The target was a surface-adhesin E family protein from Acidovorax: MWLTITGDPQSATTDTVEVDATSAMAFESMRMVKLRVNRARPRTGFDGNPYQSYYSTAIVDCTEQKAWHRTLSLFEMPLWRGKMRIADSTEGEGREVSFAEMASNPRDRLIKAACAIALRGS

The starting binder was this nanobody: QVQLQESGGGLVQAGGSLRLSCAVSGILIRYYKLYWYRQAPGKQRELVAIILTDGTTFYADSAKGRFTISRDNTKNTVYLQMDNLKPEDTAVYYCNALRGTGNYWGQGTQVTVSS

Here is the predicted structure of the unmutated complex.
């Protein structure tokens, strides 16, 4: 179940960020969530290779209001199509979530959503 | 005593609209995160919409563009406006209020969308 943070997941040319509301795990003030991102145009990853969409498992700190990618599965094509490559996490603290050059940067909105998803009680 | 009471469900033709209300007593909804969930027969309960204390809203993909969550703190009532209803929207709809350890559910209201 995808919760829309911004954009349109059916449009290849729209910047889109969504959170999987069923994937949320909590530990104290932290959340682990799966998210997916489509970029309106191709971009260069930190590994120097192109991508236009990706899945991520992200860690969100609800107290400090910060988020990091733990893993990234990158696609050169939009809408999560084609060959996937796994980007290595950086040693140490992992890469902070950033949506550079999105018109309405949804970072704070993503954090709000991840921290607002009610976890199913046991 | 905290009570959440949903109303406004019923039978409606596909393409129609309904407005659900959740009248709340015993707490002030202005301090709570507010949710709508739904559960169809034989399926797990699923999140439909969230409204935060500052008015920020989120919607599941299945609801975005058709459903609108809102609240009226003066009337202590949460709403779900449902437009362009589809048979797949047939479910029992529940409101939920959450603040810290306070977690309150309504009894649900049936929505049935005929083709």
């Amino acid at each position: 179940m995808w919760l829309t943070i911004t954009g349109d997941p059916q449009s290849a040319t729209t910047d889109t960020v969504e959170v999987d509301a069923t994937s949320a795990m909590a530990f104290e003030s932290m959340r682990m969530v799966k998210l997916r991102v489509n970029r309106a145009r191709p971009r260069t990853g930190f590994d120097g290779n192109p991508y236009q969409s990706y899945y991520s498992t992200a860690i969100v700190d609800c107290t400090e209001q910060k988020a990091w990618h733990r893993t990234l599965s990158l696609f050169e094509m939009p809408l999560w199509r084609g060959k996937m490559r796994i980007a290595d996490s950086t040693e140490g603290e992992g890469r902070e979530v950033s949506f550079a050059e999105m018109a309405s940067n949804p970072r704070d909105r993503l954090i709000k959503a991840a921290c607002a998803i009610a976890l199913r009680g046991s | 005593q905290v009570q959440l009471q949903e109303s406004g469900g019923g039978l409606v033709q596909a393409g129609g609209s309904l407005r659900l209300s959740c009248a709340v007593s015993g707490i002030l909804i202005r301090y709570y995160k507010l949710y709508w969930y739904r559960q169809a027969p034989g399926k797990q309960r699923e999140l439909v919409a969230i409204i935060l204390t500052d008015g920020t809203t989120f919607y599941a993909d299945s609801a975005k563009g058709r459903f609108t969550i809102s609240r009226d703190n003066t009337k202590n009532t949460v709403y779900l406006q449902m437009d362009n209803l589809k048979p797949e929207d047939t479910a029992v709809y529940y409101c939920n209020a959450l603040r810290g350890t306070g977690n309150y559910w309504g009894q649900g209201t049936q929505v049935t969308v005929s083709s």

The site combined a helical patch of the target (R109, K112, A113 and A116) with its N-terminal strand (W2 to I5). From the binder's CDR2, F58 lay across both, D54 formed a salt bridge with target K112, and the backbone of Y59 paired with that of target T4. Framework residue D61 bonded to target W2 and R36, while Y35 in CDR1 hydrogen-bonded to the backbone of target A116. Residues are numbered sequentially, without an antibody scheme. All structures and outcomes here were model predictions, untested by experiment.

The first step was R30S/K33Y/L98R. Binder R30 had no steady contact, K33 grazed target C115 and A116, and L98 in CDR3 just reached A118. The predicted interface was far better than the starting one, and all three replacements were kept. Y33 rested against target A116, while R98 lay along A118 and hydrogen-bonded to S122. S30 stayed clear of the target, and binder T56 lost a hydrogen bond to K112. The new contacts plausibly outweighed that loss, though no single replacement could be credited.

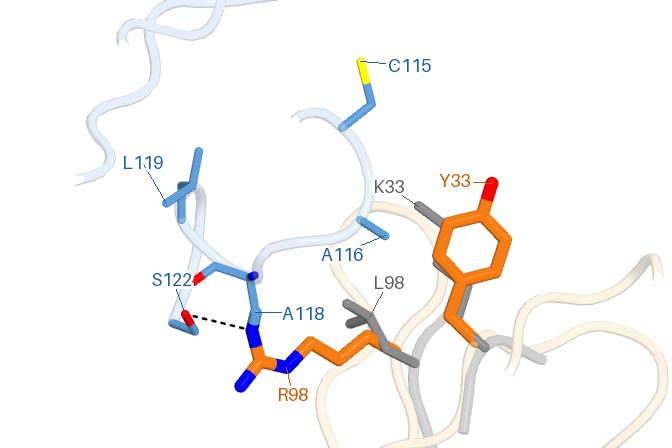
L98R and K33Y near target A116, A118 and S122, with old side chains gray, new ones orange and target residues blue. These views use one predicted model apiece and draw its polar contacts as dashes; a bond that most other predictions lack is treated as absent in the text.

Next, Y35F/R98V/N103L changed the tyrosine bonded to target A116, the arginine contacting A118 and S122, and a CDR3 asparagine that brushed S122. Once these replacements were made, the modelled interaction was severely undermined, and they were dropped. No reliable pose emerged. Phenylalanine lacks tyrosine's hydroxyl and valine is short and nonpolar, so two hydrogen bonds may have gone together.

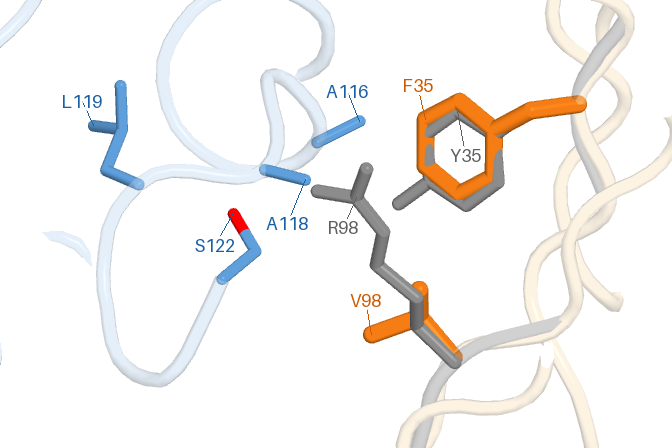
R98V and Y35F, overlaid on the earlier pose, near target A116, A118 and S122.

I50L/F58Y/Y59H fell within CDR2. I50 skimmed target L3, F58 sat against I5, R109, K112 and A113, and Y59 paired with T4. The step left a much weaker predicted binder, which was discarded. The model could not place it with confidence; one possibility was that an added hydroxyl fitted poorly in the largely nonpolar surroundings of position 58.

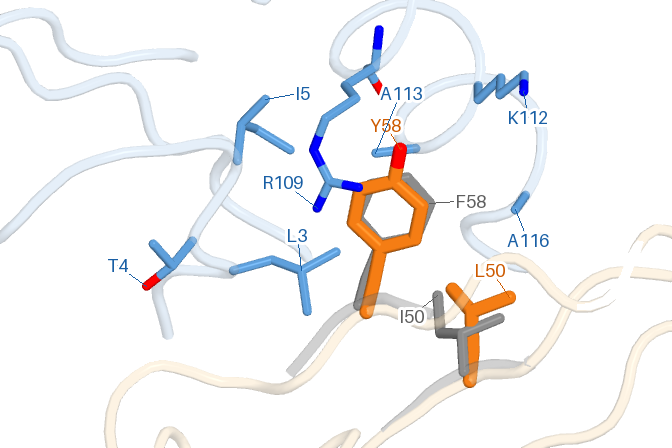
F58Y and I50L, overlaid on the earlier pose, near target L3, I5 and R109.

In Y33S/L52I/F58Y, the outgoing residues covered target A116, K112 and the patch between strand and helix, respectively. The variant was predicted to fall far short of the best design so far and was set aside. Its placement was uncertain, but shrinking one side chain and reshaping two others could have loosened the packing along the helix.

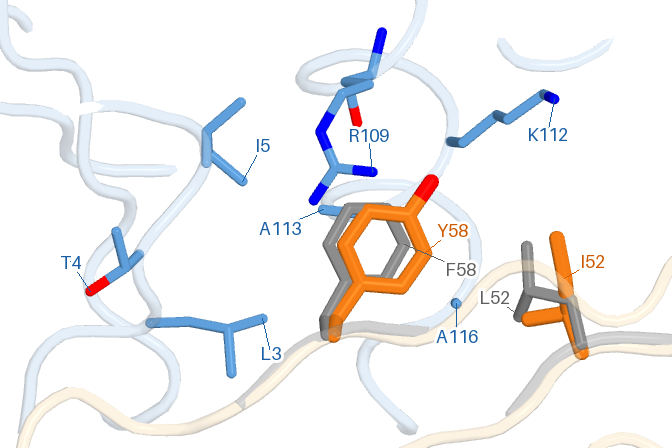
F58Y and L52I, overlaid on the earlier pose, near target I5, K112 and A113.

D54N/Y59F altered the salt-bridge partner of target K112 and the residue paired with T4. The computed interface was far worse, and neither replacement was kept. There was no dependable pose to inspect. Since a backbone bond does not need tyrosine's hydroxyl, the lost negative charge at position 54 was the likelier cause, although it was not tested alone.

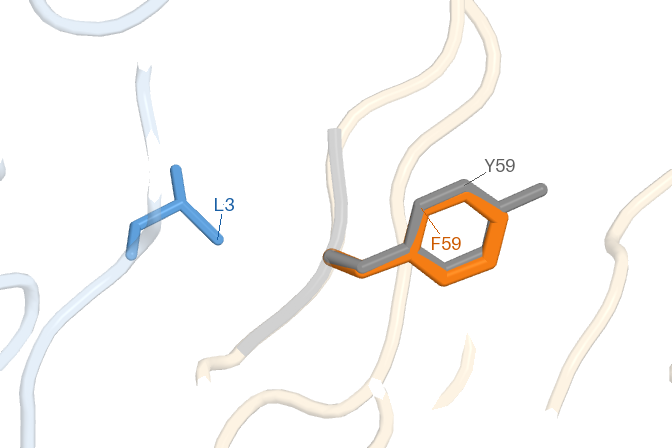
Y59F, overlaid on the earlier pose, near target L3.

Y33H/Y35D/T56L replaced both tyrosines contacting target A116, along with a threonine at the fringe of R109 and K112. With these changes the predicted interaction weakened sharply, and the variant was rejected. It had no settled position on the target. Aspartate at 35 was a plausible liability, being short and normally unable to donate a hydrogen bond.

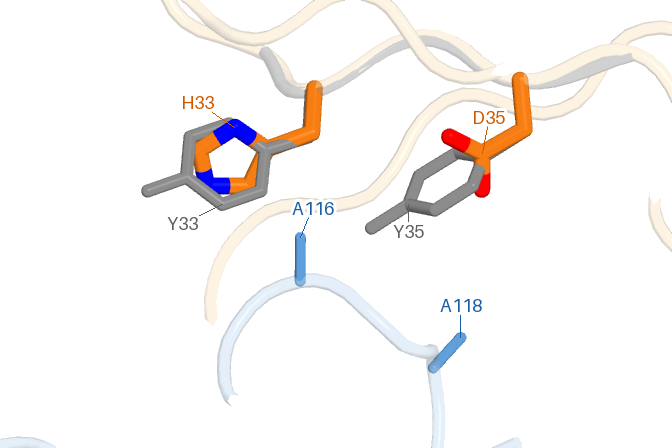
Y33H and Y35D, overlaid on the earlier pose, near target A116 and A118.

Then came Y33I/L52E/T57N. Y33 had leaned on target A116 and L52 on K112, while the backbone of T57 bonded to R109. This made the nanobody a far poorer binder in the model, and it was not pursued. The pose was unresolved. Glutamate might seem a natural partner for lysine, but leucine probably used the hydrocarbon stem of K112, where a charge would be costly to bury.

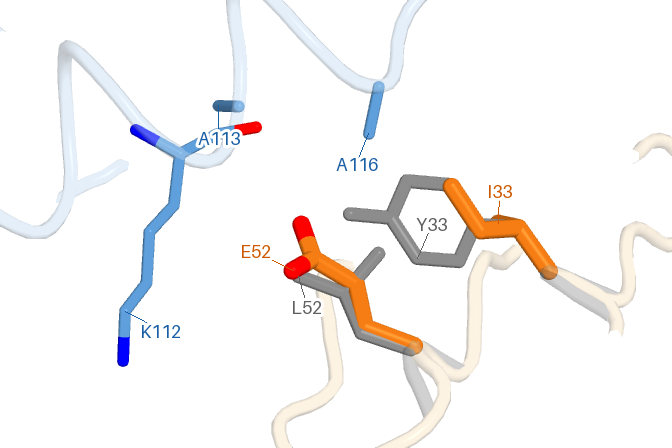
Y33I and L52E, overlaid on the earlier pose, near target K112 and A116.

T56I/R98L exchanged the threonine beside target R109 and K112 and the arginine reaching A118 and S122. In the prediction, it greatly underperformed the best design so far, which stayed in place. No trustworthy contacts could be read, but both replacements put purely nonpolar groups near polar partners, which may have been unfavorable.

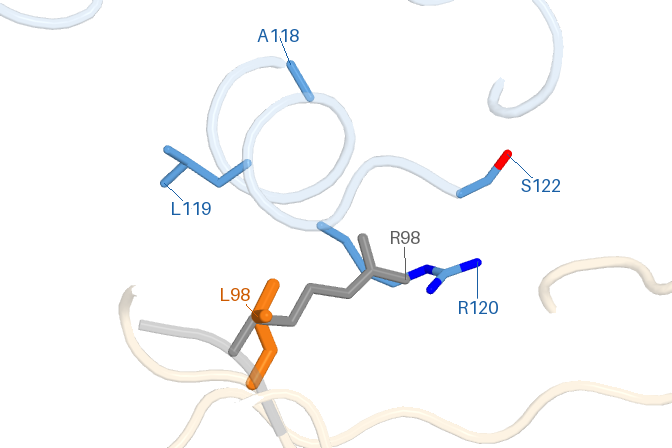
R98L near target A118, L119, R120 and S122.

Y35D/I50Y/L52Y involved the hydrogen bond to target A116, a glancing contact with L3 and the packing against K112. The interface was computed to be much worse, and the set was dropped. The model found no convincing arrangement. Two bulky rings may have crowded CDR2 while the shorter residue at 35 lost its reach.

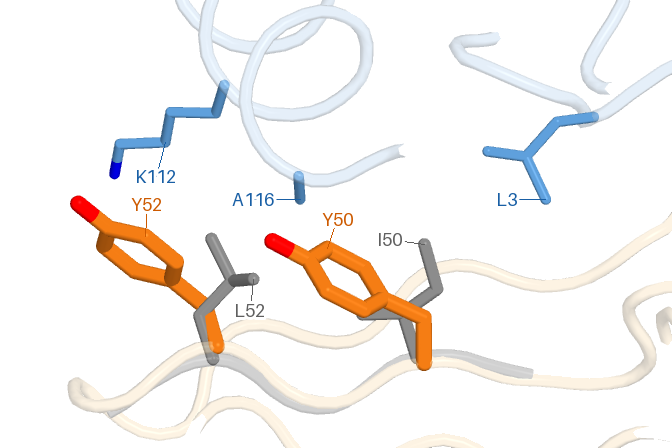
L52Y and I50Y, overlaid on the earlier pose, near target L3, K112 and A116.

Y35K/L52I/N103F again changed the partners of target A116 and K112, plus the asparagine at the edge of S122. Once it was made, predicted binding deteriorated greatly, so it was not retained. The placement was ambiguous. A flexible lysine may have been a poor substitute for a ring that held a hydroxyl in position.

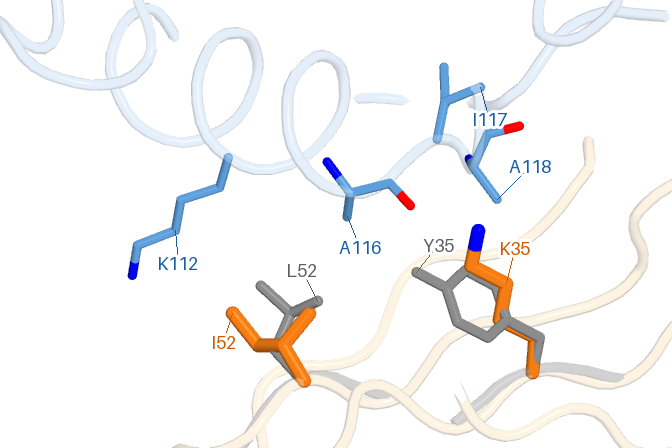
Y35K and L52I, overlaid on the earlier pose, near target K112, A116 and A118.

In Y33L/F58M/R98K, Y33 had covered target A116, F58 had bridged I5 and the helix, and R98 had contacted A118 and S122. The result was expected to bind far more weakly and was discarded. Without a credible pose, the cause stayed open, though methionine could not have reproduced the flat face of F58.

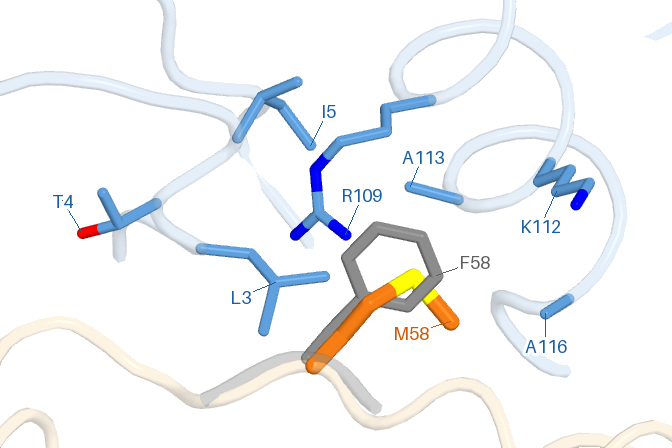
F58M, overlaid on the earlier pose, near target I5, R109 and A113.

Y31G/T56E replaced a CDR1 tyrosine with no lasting target contact and the threonine that only grazed target R109 and K112. This variant was predicted to outperform the best design so far and took its place. E56 formed salt bridges with both basic residues, while G31 remained out of contact. Charge complementarity was the likely explanation, although glycine could also have affected the shape of its loop.

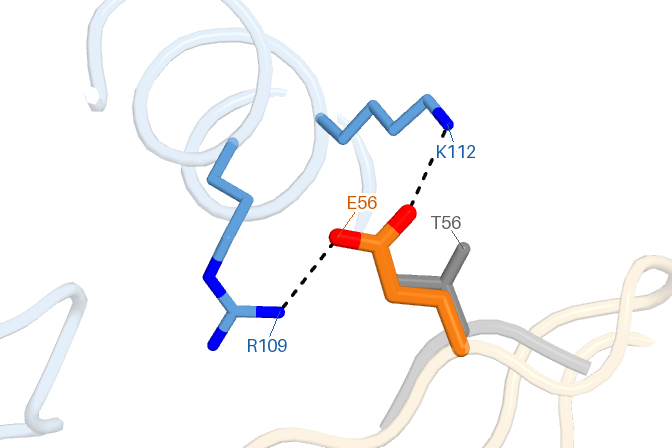
T56E near target R109 and K112.

On that background, S30R/Y33K/E56D restored two starting residues and shortened the acid. S30 had no target partner, Y33 lay on A116, and E56 bridged R109 and K112. The predicted interface was worse, and the step was undone. D56 paired only with K112, K33 merely brushed C115 and A116, and R30 made no steady contact. Binder A60 also lost its packing on target M1. Aspartate seemed too short to serve both basic residues, though the other replacements may have contributed.

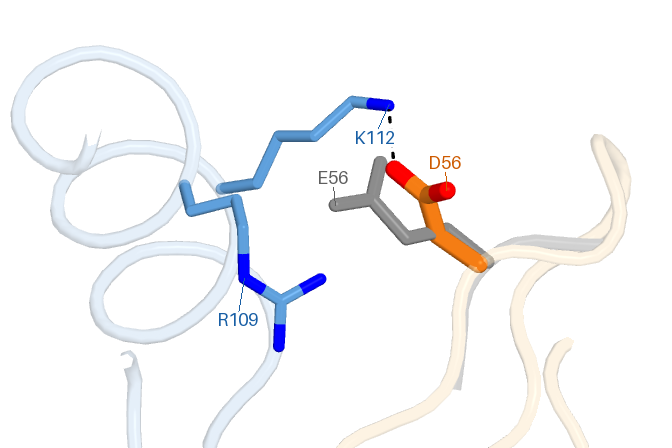
E56D near target R109 and K112.

F58Y/R98L changed the ring then lying against target L3, I5, R109 and A113, and the arginine resting on A118. With both in place, the modelled interaction was much weaker, and neither was kept. Y58 gained a hydrogen bond to the backbone of R109 but no longer packed against L3, and L98 scarcely reached A118. The extra bond apparently could not offset the lost packing or the lost charge at 98.

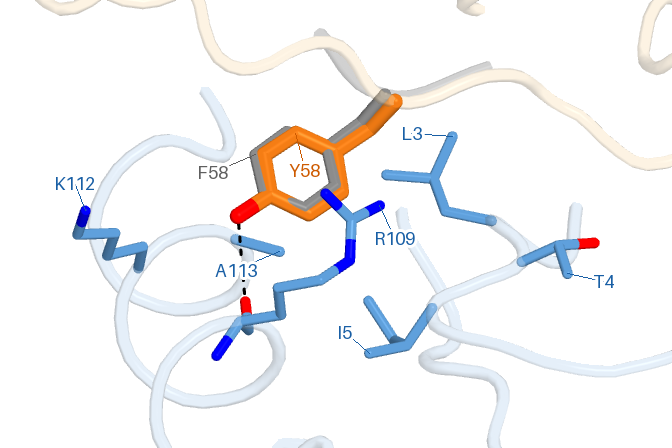
F58Y near target L3, I5, R109 and A113.

E56K/F58L/Y59F affected the salt bridges to target R109 and K112, the ring between strand and helix, and the residue paired with T4. It left a far weaker predicted binder and was rejected. The complex could not be modelled reliably, but a lysine facing two positive side chains would probably have been repelled.

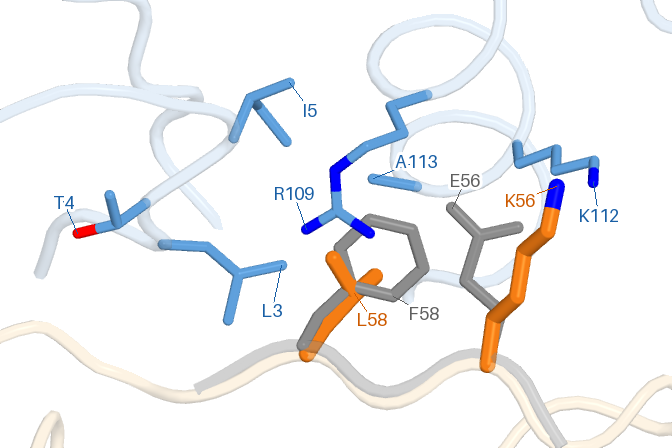
F58L and E56K, overlaid on the earlier pose, near target I5, R109 and K112.

In L52F/E56L/F58W, L52 had pressed against target K112, E56 had paired with R109 and K112, and F58 had spanned strand and helix. The variant fell well below the best design so far in the prediction and was dropped. Its orientation was unclear. The larger rings may have overfilled the interface, and leucine could form neither salt bridge.

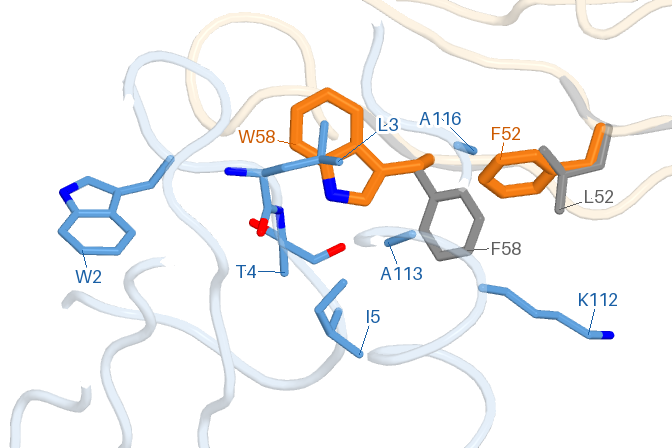
F58W and L52F, overlaid on the earlier pose, near target L3, I5 and K112.

T57N/F58L/R98N replaced a threonine by then only lightly touching target R109, the central phenylalanine, and the arginine on A118. The computed interface was far poorer, so the design stayed unchanged. No contacts could be assigned with confidence. Less packing surface at 58 and the missing charge at 98 were both possible causes.

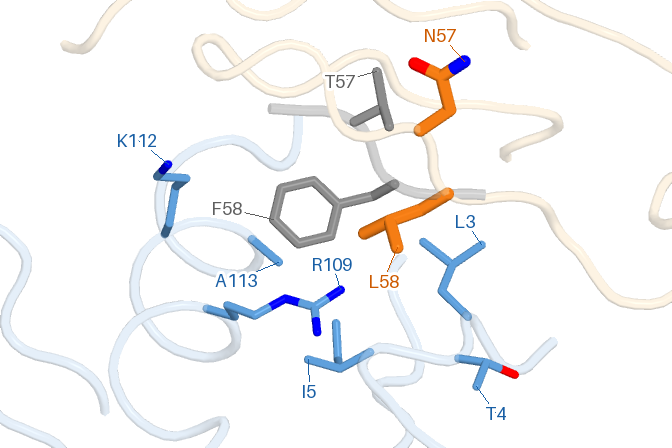
F58L and T57N near target I5, R109 and A113.

L28T/Y33N/R98K changed a CDR1 leucine with no steady contact and the residues packed against target A116 and A118. Once these replacements were made, the predicted interaction was strengthened, and they were carried forward. T28 stayed off the target, N33 only grazed A116, and K98 just reached S122. These lighter contacts did not explain the gain, but they suggested that close packing at 33 and 98 was dispensable.

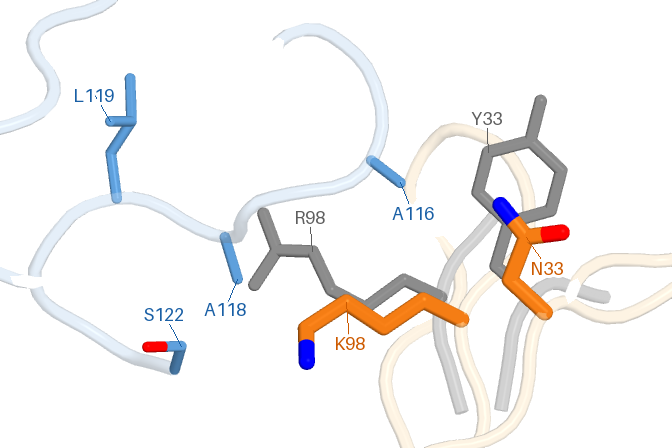
R98K and Y33N near target A116, A118 and S122.

In Y35N/L52F/F58T, Y35 had hydrogen-bonded to the backbone of target A116, L52 had rested against K112, and F58 had covered I5, R109 and A113. The step left the nanobody a far weaker binder in the prediction and was discarded. The model gave it no firm position on the target. Asparagine may have been too short to reach A116, phenylalanine too bulky beside K112, or threonine too small to span strand and helix.

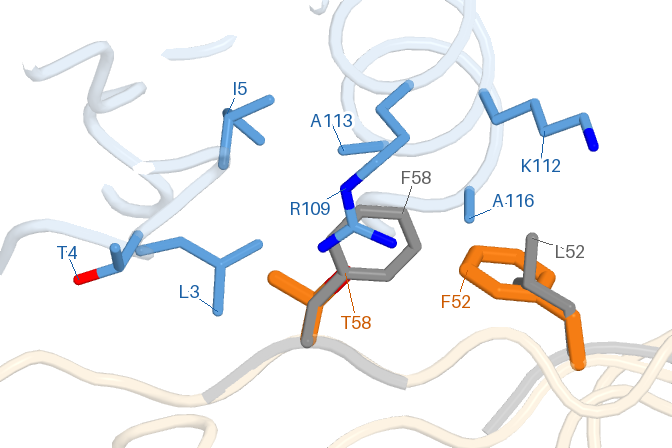
F58T and L52F, overlaid on the earlier pose, near target I5, R109, K112 and A113.

The best design overall came from the L28T/Y33N/R98K step and was predicted to be far better than the start, with a confidently modelled interface. Relative to the starting nanobody, it carried L28T/R30S/Y31G/K33N/T56E/L98K: QVQLQESGGGLVQAGGSLRLSCAVSGITISGYNLYWYRQAPGKQRELVAIILTDGETFYADSAKGRFTISRDNTKNTVYLQMDNLKPEDTAVYYCNAKRGTGNYWGQGTQVTVSS

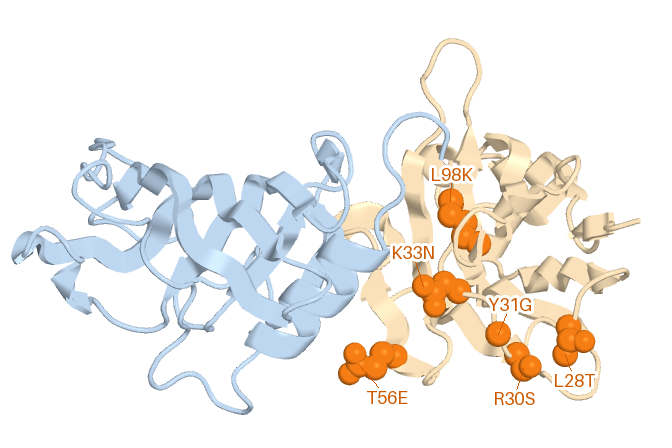
The final complex, with the target pale blue, the binder pale orange and side chains that differ from the start as orange spheres.

For this target, the predictions favored an interface built around CDR2: phenylalanine at binder position 58 between strand and helix, leucine at 52 against target K112, and acids at 54 and 56, with glutamate at 56 long enough to reach both R109 and K112. Binder Y35 held the backbone of target A116, while Y59 and D61 paired with the N-terminal strand, supported by framework packing from L47, A60 and K64. Every improved design had arginine or lysine at 98, and position 33 accepted tyrosine or asparagine. Because replacements always came in groups, these individual preferences remained inferences. With that limit, the predictions argued against altering the ring at 58, reshaping 52, replacing Y35, removing the negative charges facing the helix, or leaving 98 uncharged.